The target here is a phospholipase A2 from Strongyloididae, a family of parasitic nematodes, and enzymes of this class cut fatty chains from phospholipids. The binder is an antibody Fv, made of a VH and a VL chain. Everything said about structure or binding below is the output of computation, and none of it has been measured at the bench.

Target sequence: MSKVWTFLFFLLFFKNNVYSKPQLDGQVWQCGDNFINRYLALKGALLSCTKNQSLKINNCCQIHDNCYDEKTLSKYECDTSLDKCFGDAISIEIGLKKFTCKVLISTFQIFVEMFGNRAYNKTI

Starting design, both chains: VH: EVQLQQFGAELVKPGASVKISCKASGYTFSNQDIDWVKQSHGKSLEWIGDIDRYDGYAVYNQKFKGKATLTVDKSSSTAYMELRSLTSEDTAIYYCARYFAYAMDHWGQGTSVTVSS VL: DIVMTQSPSSLSVSAGEKVTMSCKSSQSLLWEFLEIYLLAWYQQKPGQPPKLLISGASTRESGVPDRFTGSGSGTDFTLTISSVQAEDLAVYYCQNTYQPPLTFGAGTKLELK

Folding the sequences together gives this model.
């Protein structure tokens, strides 16, 4: 609980600085749109994960964003699928990058739990 | 609520092996690790290693490579640590703990391993 | 390996006094993603497992009293208890949570006079 509050205050101050969608390896970066912001999520991935892990994580976020938008599955089902997708993505590495990337992904999942209800319940 | 259940005591002979368990419940995410910590009587804490509950990949403190083996059984939500070639220096309390995000936020009650000649 | 050095090894104070204990790491624990230091503080009472007090150098865990404050930056960290109570008698450990091996300090034992 309390460590999430410290993160939340910090992250909310950075939300207003997105002018265009950031990219990774020529692909639009999607992670963060439904729980923090894309620039901060990309910064985290570049610091904690390999490029290949980050590309797979981005694909997970694309699928999850679509899951929220389509609303054919519950929020719980969407988030459970994200958890599995993230697990597969970080497991392509071993050693330090597996550990550091997992720490990052754990914080993304906390943020999805905390902020995802507004994103899931958003009307079109 | 996260809970980690350990048994309280093991009495073993030198040269033997022991396998201690840590049953986890109350998890909401699969990407959580179980870490193992040794505490000799009246001494500080020593980190043994970390095992990934998702794929069973383990990372060891170099000091414990060859002494400890970490495994998981996903079907029973149980992590295991096997200690081999036991000596009196292995007499200690062994904790399991959940490593989530960047802290060990839930701990088992510990298993006391006593190696007696 | 990151070495965690705690001082002093023990403290003896009267109830109600302010206590400060030190933890130093052999290298920076800065996680640049959120600009926090990945260091944890644990309390261990006799016959009990360790209990997490502070994560990220300064974030109190749920249910931890306000008298416990973690602070510091770079390689120098402190745990402060603003008004020591009898139930605070314990050994306090810091831990590197930045990268494996996730090493602990040797601990600071807090005793009441």
């Amino acid at each position: 609980m309390s460590k999430v509050w410290t993160f939340l205050f910090f992250l909310l101050f950075f939300k207003n600085n997105v002018y265009s969608k950031p990219q990774l390896d020529g692909q639009v970066w999607q992670c963060g749109d439904n729980f923090i912001n894309r620039y901060l999520a990309l910064k985290g991935a570049l610091l904690s994960c390999t490029k290949n892990q980050s590309l797979k994580i981005n694909n997970c976020c694309q699928i999850h964003d679509n899951c929220y938008d389509e609303k054919t599955l519950s929020k719980y089902e969407c988030d459970t699928s994200l958890d599995k997708c993230f697990g597969d993505a970080i497991s392509i590495e071993i050693g330090l990058k597996k550990f550091t990337c997992k720490v990052l992904i754990s914080t993304f999942q906390i943020f999805v739990e905390m902020f995802g209800n507004r994103a899931y319940n958003k009307t079109i | 609520e996260v809970q980690l259940q350990q048994f309280g005591a093991e009495l073993v002979k030198p040269g033997a092996s022991v396998k201690i368990s840590c049953k986890a419940s109350g998890y909401t995410f699969s990407n959580q690790d179980i870490d193992w910590v040794k505490q000799s009587h009246g001494k500080s804490l020593e980190w043994i290693g970390d095992i990934d509950r998702y794929d069973g990949y383990a990372v060891y403190n170099q000091k414990f490579k060859g002494k400890a083996t970490l495994t998981v059984d996903k079907s029973s939500s149980t992590a295991y640590m096997e200690l081999r070639s036991l000596t009196s220096e292995d007499t200690a309390i062994y904790y399991c703990a959940r490593y989530f995000a960047y802290a060990m936020d839930h701990w088992g009650q510990g298993t006391s391993v006593t190696v007696s000649s | 390996d990151i070495v965690m050095t705690q001082s002093p090894s023990s403290l003896s104070v009267s109830a109600g006094e302010k206590v400060t204990m030190s933890c130093k790491s052999s290298q920076s624990l800065l996680w640049e993603f959120l600009e926090i230091y990945l260091l944890a503080w644990y309390q261990q009472k006799p016959g009990q497992p360790p209990k997490l007090l502070i994560s990220g150098a300064s974030t109190r865990e749920s249910g931890v009293p306000d008298r416990f404050t973690g602070s510091g930056s770079g390689t120098d960290f402190t745990l402060t208890i603003s008004s020591v109570q009898a139930e605070d008698l314990a050994v306090y450990y810091c831990q590197n949570t930045y990268q494996p091996p996730l090493t602990f300090g040797a601990g600071t034992k807090l005793e009441l006079k």

Residues are numbered sequentially along each chain, not by an antibody scheme.

The site is mostly helical, with a short loop at Ile94 and Gly95. It mixes charge and grease: Asp83 and Asp88 are acidic, Lys98 and Lys102 are basic, and Leu40, Leu104, Phe99 and Ile110 offer hydrophobic surface. In the starting model, VH covers much of the charged part, while VL leans mainly on the greasy part. As you read, try to predict each answer from the contacts.

Begin with VL Pro100, in CDR-L3, which rests against the target's Phe99. Its replacement is an acid, Pro100Asp. Does the Pro100Asp variant hold on to the target more tightly? Seemingly not; its predicted grip loosens greatly, and the starting design remains the best design so far. The model finds no dependable placement for the variant, so there are no new contacts to read. A likely reason is that a charged side chain is a poor partner for an aromatic ring.

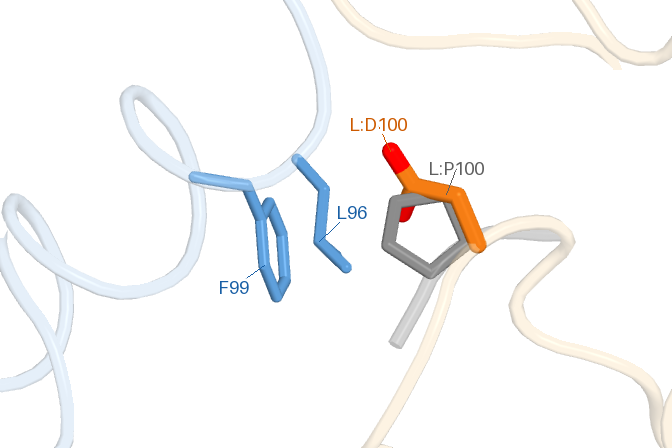
Close-up of VL Pro100Asp laid onto the earlier design's pose, with the old side chain in gray, the new one in orange, and target residues Leu96 and Phe99 in blue. Only one of the repeated predictions is pictured each time, with dashes for its possible hydrogen bonds; only those that persist from model to model count as bonds in the text.

Now VL Leu34, in CDR-L1, which packs against the target's Leu11. The replacement, Leu34Phe, stays hydrophobic but is larger and aromatic. With respect to the target, is this variant predicted to be an improvement on the best design so far? No, it is a large step backward, and Leu34 stays. Once more the predicted complex is too uncertain to interpret. Perhaps the bigger ring does not fit, though no contacts are available to confirm that.

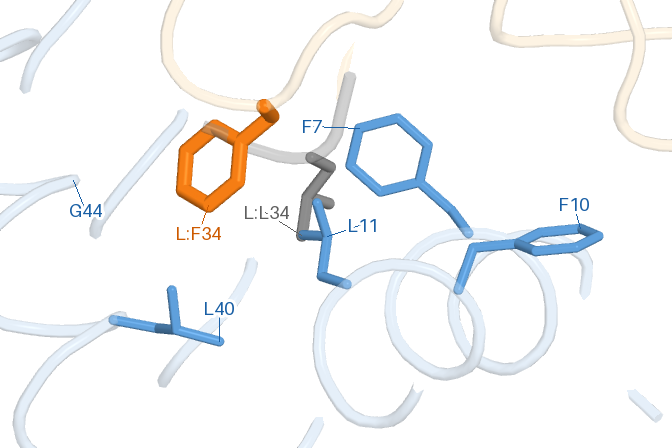
Close-up of VL Leu34Phe with target residues Phe7, Phe10, Leu11, Leu40 and Gly44.

Back in CDR-L3, VL Leu102 also packs on the target's Phe99. Briefly: Leu102Tyr and predicted binding? It impairs it badly, so leucine is kept. The modelled variant has no reliable seat on the target. Tyrosine could in principle pair with a phenylalanine, so its bulk is the likelier problem.

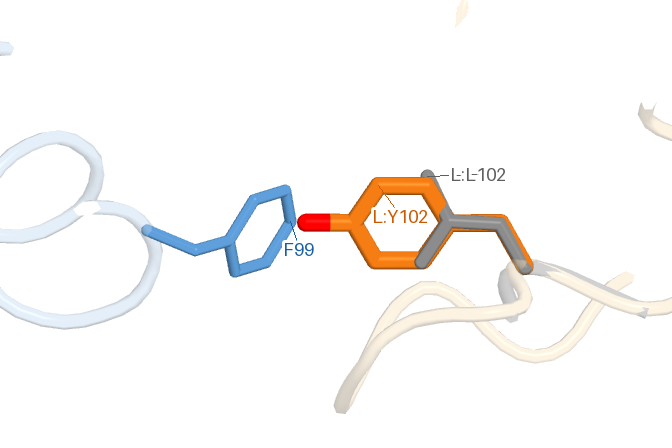
Close-up of VL Leu102Tyr laid onto the earlier design's pose, with target residue Phe99.

VH Asp52, in CDR-H2, forms salt bridges with two target lysines, Lys98 and Lys102, and packs on Lys98. Asp52Leu removes that charge. Does it bring about stronger binding than that of the best design so far? Yes, stronger binding is predicted, and this variant becomes the best design so far. Leu52 now packs on the target's Ile90. Elsewhere, VH Asp50 picks up a salt bridge with Lys102, and VL Phe33 adds packing on Phe108 and Phe111. The likely reason is that leucine suits a hydrophobic neighbor, while other VH acids still serve the lysines.

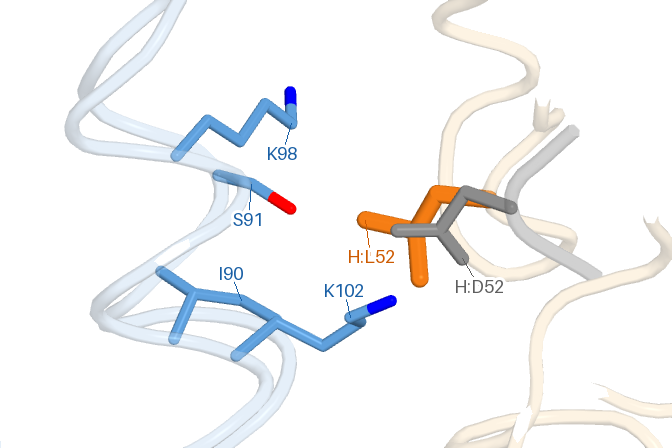
Close-up of VH Asp52Leu with target residues Ile90, Ser91, Lys98 and Lys102.

VL Phe33, in CDR-L1, now sits among the target's Leu40, Gly44, Leu104, Phe108 and Phe111. Its replacement is Phe33Glu. Does the Phe33Glu variant hold on more tightly? Seemingly not; its predicted grip loosens greatly, and Phe33 is retained. The model cannot place this variant with any assurance. A negative charge probably has little to gain in such greasy surroundings.

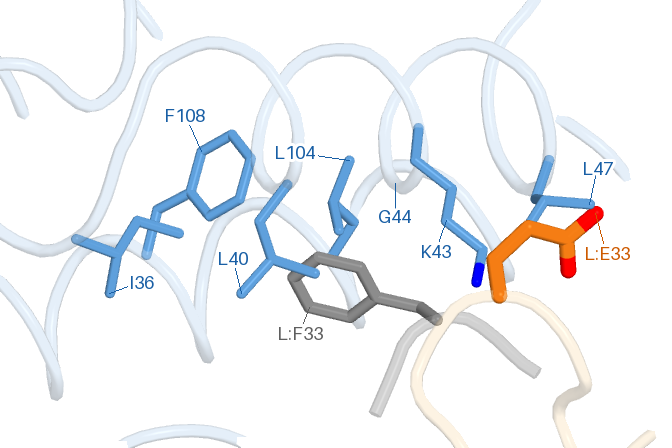
Close-up of VL Phe33Glu laid onto the earlier design's pose, with target residues Ile36, Leu40, Lys43, Gly44, Leu47, Leu104 and Phe108.

VH Asn31, in CDR-H1, hydrogen-bonds to and packs on the target's Asp83. Asn31Gly takes the side chain away entirely. Is this variant predicted to be an improvement on the best design so far? No, the two are roughly equal, and the design is left unchanged. Gly31 makes no lasting contact with the target. The asparagine's contacts therefore seem to contribute little, perhaps because neighboring Ser30 also bonds to Asp83.

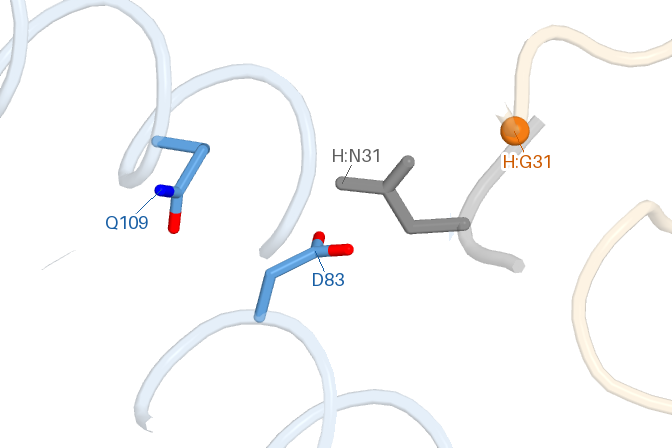
Close-up of VH Asn31Gly with target residues Asp83 and Gln109.

VH Asp55, in CDR-H2, has two partners on the target: a hydrogen bond to Ser91 and a salt bridge with Lys98. Briefly: Asp55Tyr and predicted binding? It impairs it severely, and the aspartate stays. No trustworthy arrangement emerges for the variant. Tyrosine is both bulkier and uncharged, so it cannot replace the salt bridge.

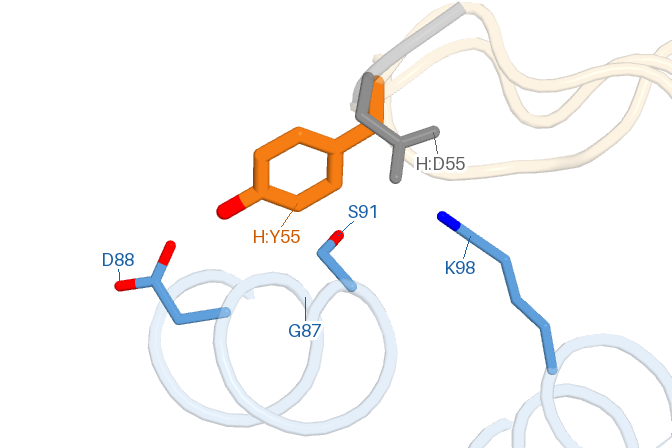
Close-up of VH Asp55Tyr laid onto the earlier design's pose, with target residues Gly87, Asp88, Ser91 and Lys98.

VH Ala101, in CDR-H3, only grazes the target's Val103, Ser106, Thr107 and Ile110. Does Ala101Pro bring about stronger binding than that of the best design so far? Yes, stronger binding is predicted, and the proline is carried forward alongside Leu52. Pro101 packs on Ser106 and Ile110, although the VH Asp50 salt bridge with Lys102 disappears. Proline's larger nonpolar surface probably accounts for the firmer packing.

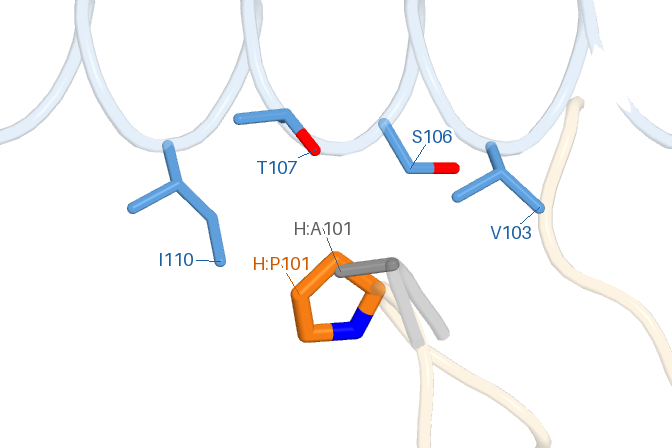
Close-up of VH Ala101Pro with target residues Val103, Ser106, Thr107 and Ile110.

VH Tyr57, in CDR-H2, packs on the target's Ile94 and Lys98, and its side chain hydrogen-bonds to the backbone of Gly95. Does the Tyr57Arg variant hold on more tightly? Seemingly not; its predicted grip loosens, and tyrosine remains. The arginine side chain bonds to the backbone of Ser91, and its own backbone bonds to Lys98. VH Val59 now packs on Gly95, and VL Trp31 bonds to Ser48. These gains do not seem to make up for the lost tyrosine contacts.

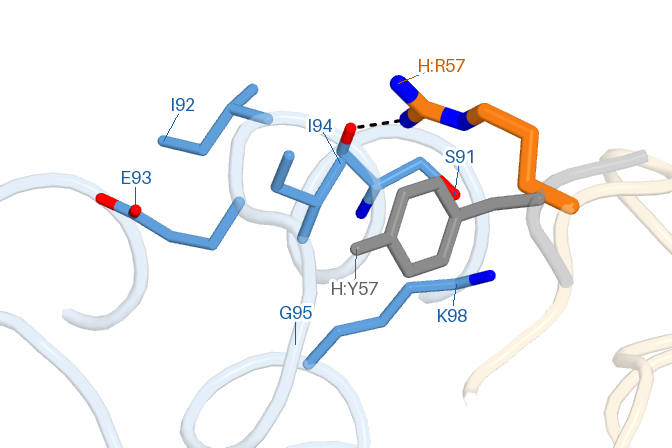
Close-up of VH Tyr57Arg with target residues Ser91, Ile92, Glu93, Ile94, Gly95 and Lys98.

Return to VH Asp55, still bonded to Ser91 and Lys98, and try a small polar replacement, Asp55Ser. Is this variant predicted to be an improvement on the best design so far? No, it is a large step backward, and Asp55 is kept. Ser55 preserves the hydrogen bond to Ser91 but not the salt bridge with Lys98. VH Tyr54 loses its hydrogen bonds to Lys84 and Asp88, and VH Tyr57 loses its bond to Gly95. New bonds from VH Asn31 to Asp83, VH Tyr102 to Thr107 and VL Trp31 to Ser48 do not rescue it. The missing negative charge is the likely root of the problem.

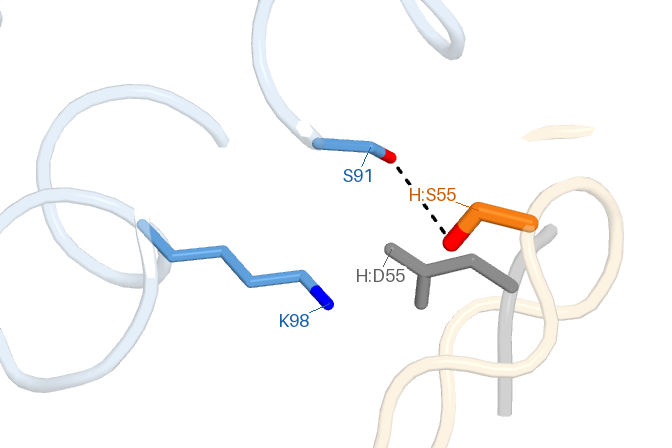
Close-up of VH Asp55Ser with target residues Ser91 and Lys98.

VH Tyr99, in CDR-H3, packs on the target's Phe99. Briefly: Tyr99Val and predicted binding? It impairs it greatly, so the tyrosine stays. Val99 has only a faint touch on Lys102, and hydrogen bonds from VH Ser30 to Asp83 and from VH Tyr54 to Lys84 also vanish. Valine is smaller and has no ring to set against Phe99, which plausibly explains much of the loss.

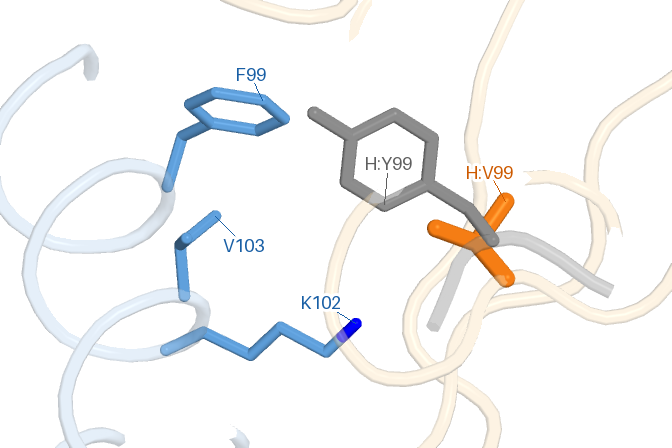
Close-up of VH Tyr99Val with target residues Phe99, Lys102 and Val103.

At VL Phe33, the target neighbors are still Leu40, Gly44, Leu104, Phe108 and Phe111. This time the replacement, Phe33Ile, is hydrophobic. Does it bring about stronger binding than that of the best design so far? No, binding is predicted to weaken, and Phe33 holds its place. Ile33 packs only on Gly44 and Leu47. Being greasy is apparently not enough here; the smaller side chain likely covers less of the pocket.

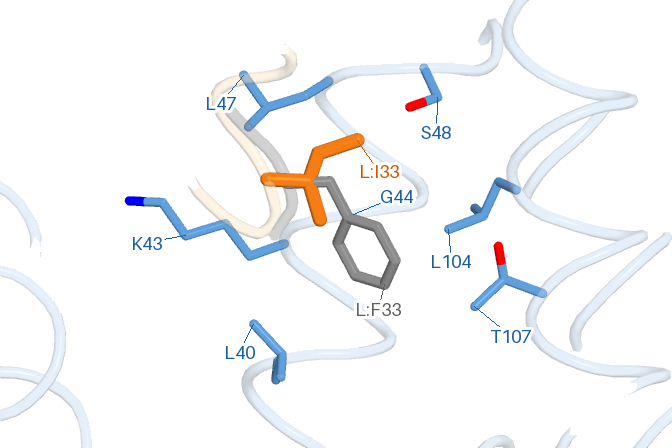
Close-up of VL Phe33Ile with target residues Leu40, Lys43, Gly44, Leu47, Ser48, Leu104 and Thr107.

VH Tyr57, with its packing on Ile94 and Lys98 and its bond to Gly95, meets a larger aromatic in Tyr57Trp. Does this variant hold on more tightly? Seemingly not; its predicted grip loosens, and Tyr57 stays. Trp57 packs on Ile94, Gly95 and Lys98, and the backbone of VL Glu32 gains a bond to Lys43. What goes missing is the side-chain hydrogen bond to Gly95, a loss shared with the arginine variant and a plausible reason for both results.

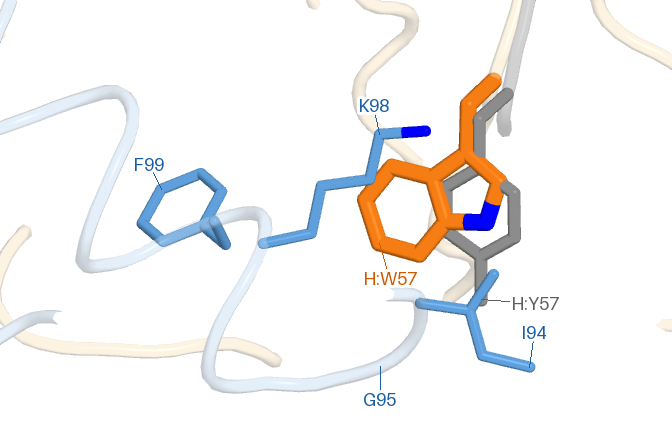
Close-up of VH Tyr57Trp with target residues Ile94, Gly95, Lys98 and Phe99.

VL Leu102, packed on the target's Phe99, now faces a polar replacement, Leu102Asn. Is this variant predicted to be an improvement on the best design so far? No, it is roughly equal, and leucine is kept. Asn102 scarcely reaches Phe99, while VL Trp31 gains a hydrogen bond to Ser48. That new bond may offset the lost packing, but the contacts do not settle the matter.

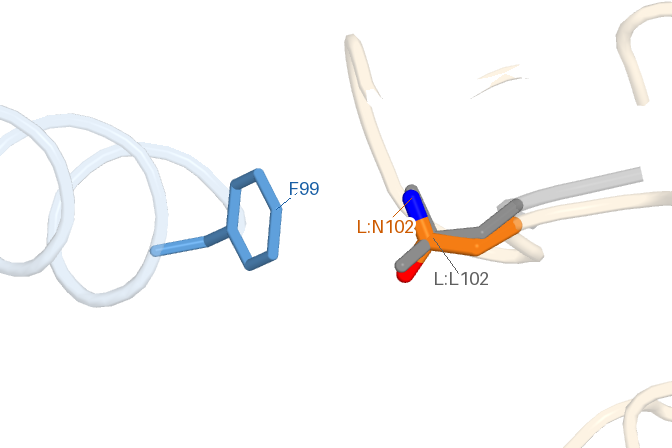
Close-up of VL Leu102Asn with target residue Phe99.

VH Phe29, in CDR-H1, packs on the target's Asp83 and Gln109. Briefly: Phe29Ile and predicted binding? There is no real effect, and the design does not change. Ile29 still packs on Gln109, and the backbone of VH Asn31 gains a bond to Asp83. Either hydrophobic side chain seems able to do this job.

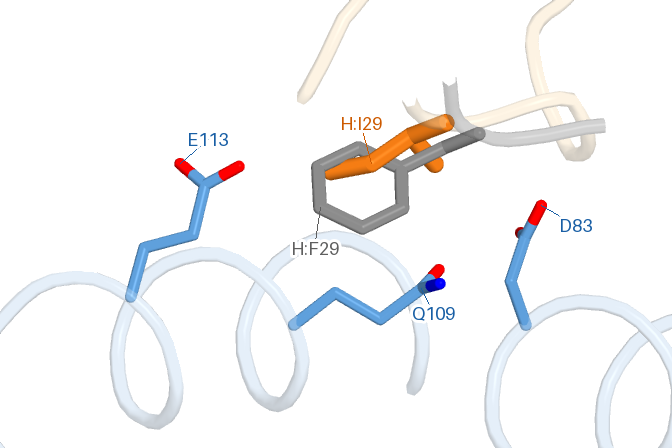
Close-up of VH Phe29Ile with target residues Asp83, Gln109 and Glu113.

VH Leu52, the earlier replacement, packs on the target's Ile90. Does trimming it with Leu52Val bring about stronger binding than that of the best design so far? No; predicted binding matches it, and leucine stays. The whole pose shifts, and Val52 packs on Lys98 and Lys102 instead. VH Tyr54 loses its contacts with Lys84 and Asp88, while VH Phe29 reaches Tyr76, VH Asp50 pairs with Lys102 and VH Arg53 bonds to Ser106. Gains and losses appear to balance.

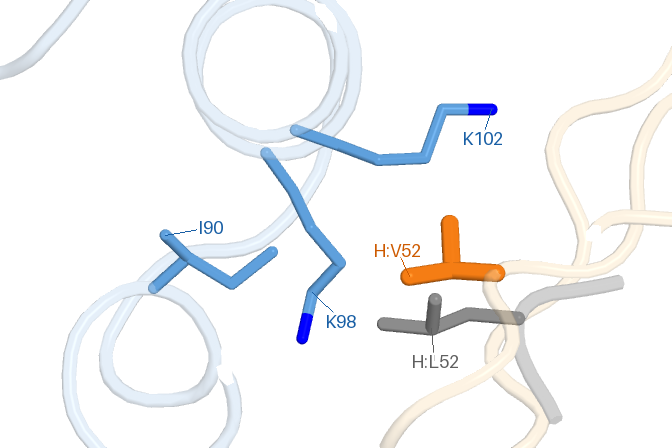
Close-up of VH Leu52Val with target residues Ile90, Lys98 and Lys102.

VH Ser30, in CDR-H1, hydrogen-bonds to the target's Asp83 through both backbone and side chain. Does the Ser30His variant hold on more tightly? Seemingly not; its predicted grip stays similar, and serine remains. His30 keeps both kinds of bond to Asp83, and VL Trp31 gains one to Ser48. The preserved bonding probably explains the even result.

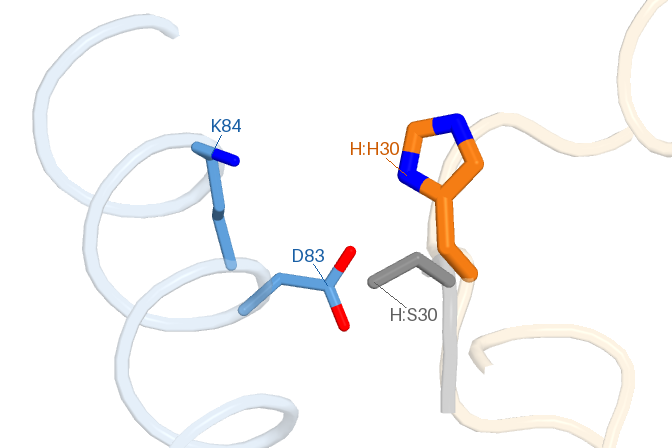
Close-up of VH Ser30His with target residues Asp83 and Lys84.

The overall best is therefore the starting design with two replacements in VH, Asp52Leu and Ala101Pro. It is predicted to bind far better than the start, though confidence in its modelled interface is only moderate.

Final design, both chains: VH: EVQLQQFGAELVKPGASVKISCKASGYTFSNQDIDWVKQSHGKSLEWIGDILRYDGYAVYNQKFKGKATLTVDKSSSTAYMELRSLTSEDTAIYYCARYFPYAMDHWGQGTSVTVSS VL: DIVMTQSPSSLSVSAGEKVTMSCKSSQSLLWEFLEIYLLAWYQQKPGQPPKLLISGASTRESGVPDRFTGSGSGTDFTLTISSVQAEDLAVYYCQNTYQPPLTFGAGTKLELK

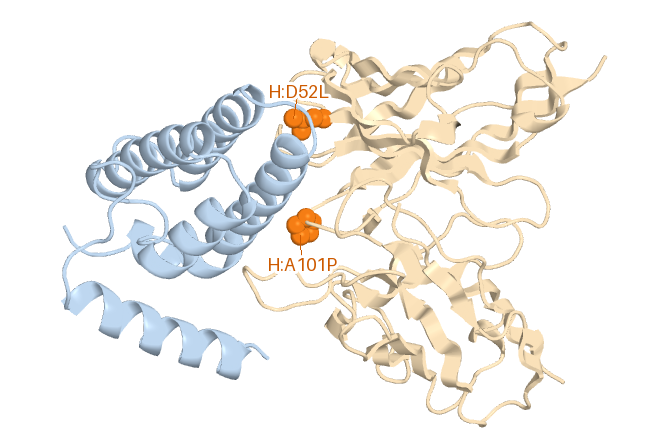
The whole final complex, with the target in pale blue, the binder in pale orange, and the side chains that differ from the start as orange spheres.

What, then, does this target want from a binder? Across its lysines, the predictions favor a well-placed acid rather than acids everywhere. VH position 55 needs its aspartate near Lys98 and Ser91, since both tyrosine and serine fare far worse there. Position 52 instead favors a modest hydrophobic side chain, with leucine and valine about equal.

Aromatic side chains matter at three positions. VH 57 favors tyrosine, which can both pack and bond to Gly95; arginine and tryptophan each fall short. VH 99 favors tyrosine over valine against Phe99. VL 33 favors phenylalanine in its greasy pocket, where isoleucine is weaker and glutamate far worse.

Fit matters too. Proline beats alanine at VH 101, beside Ser106 and Ile110. In VL, the predictions favor keeping Pro100 rather than adding an acid, keeping Leu34 rather than enlarging it to phenylalanine, and avoiding tyrosine at 102, where leucine and asparagine come out level. VH 29, 30 and 31 look more forgiving, at least toward the single replacement tried at each. Other contacts, such as VH Asp33 with Lys102 and VH Tyr54 with Asp88, look useful in the model, but no replacement tests them directly.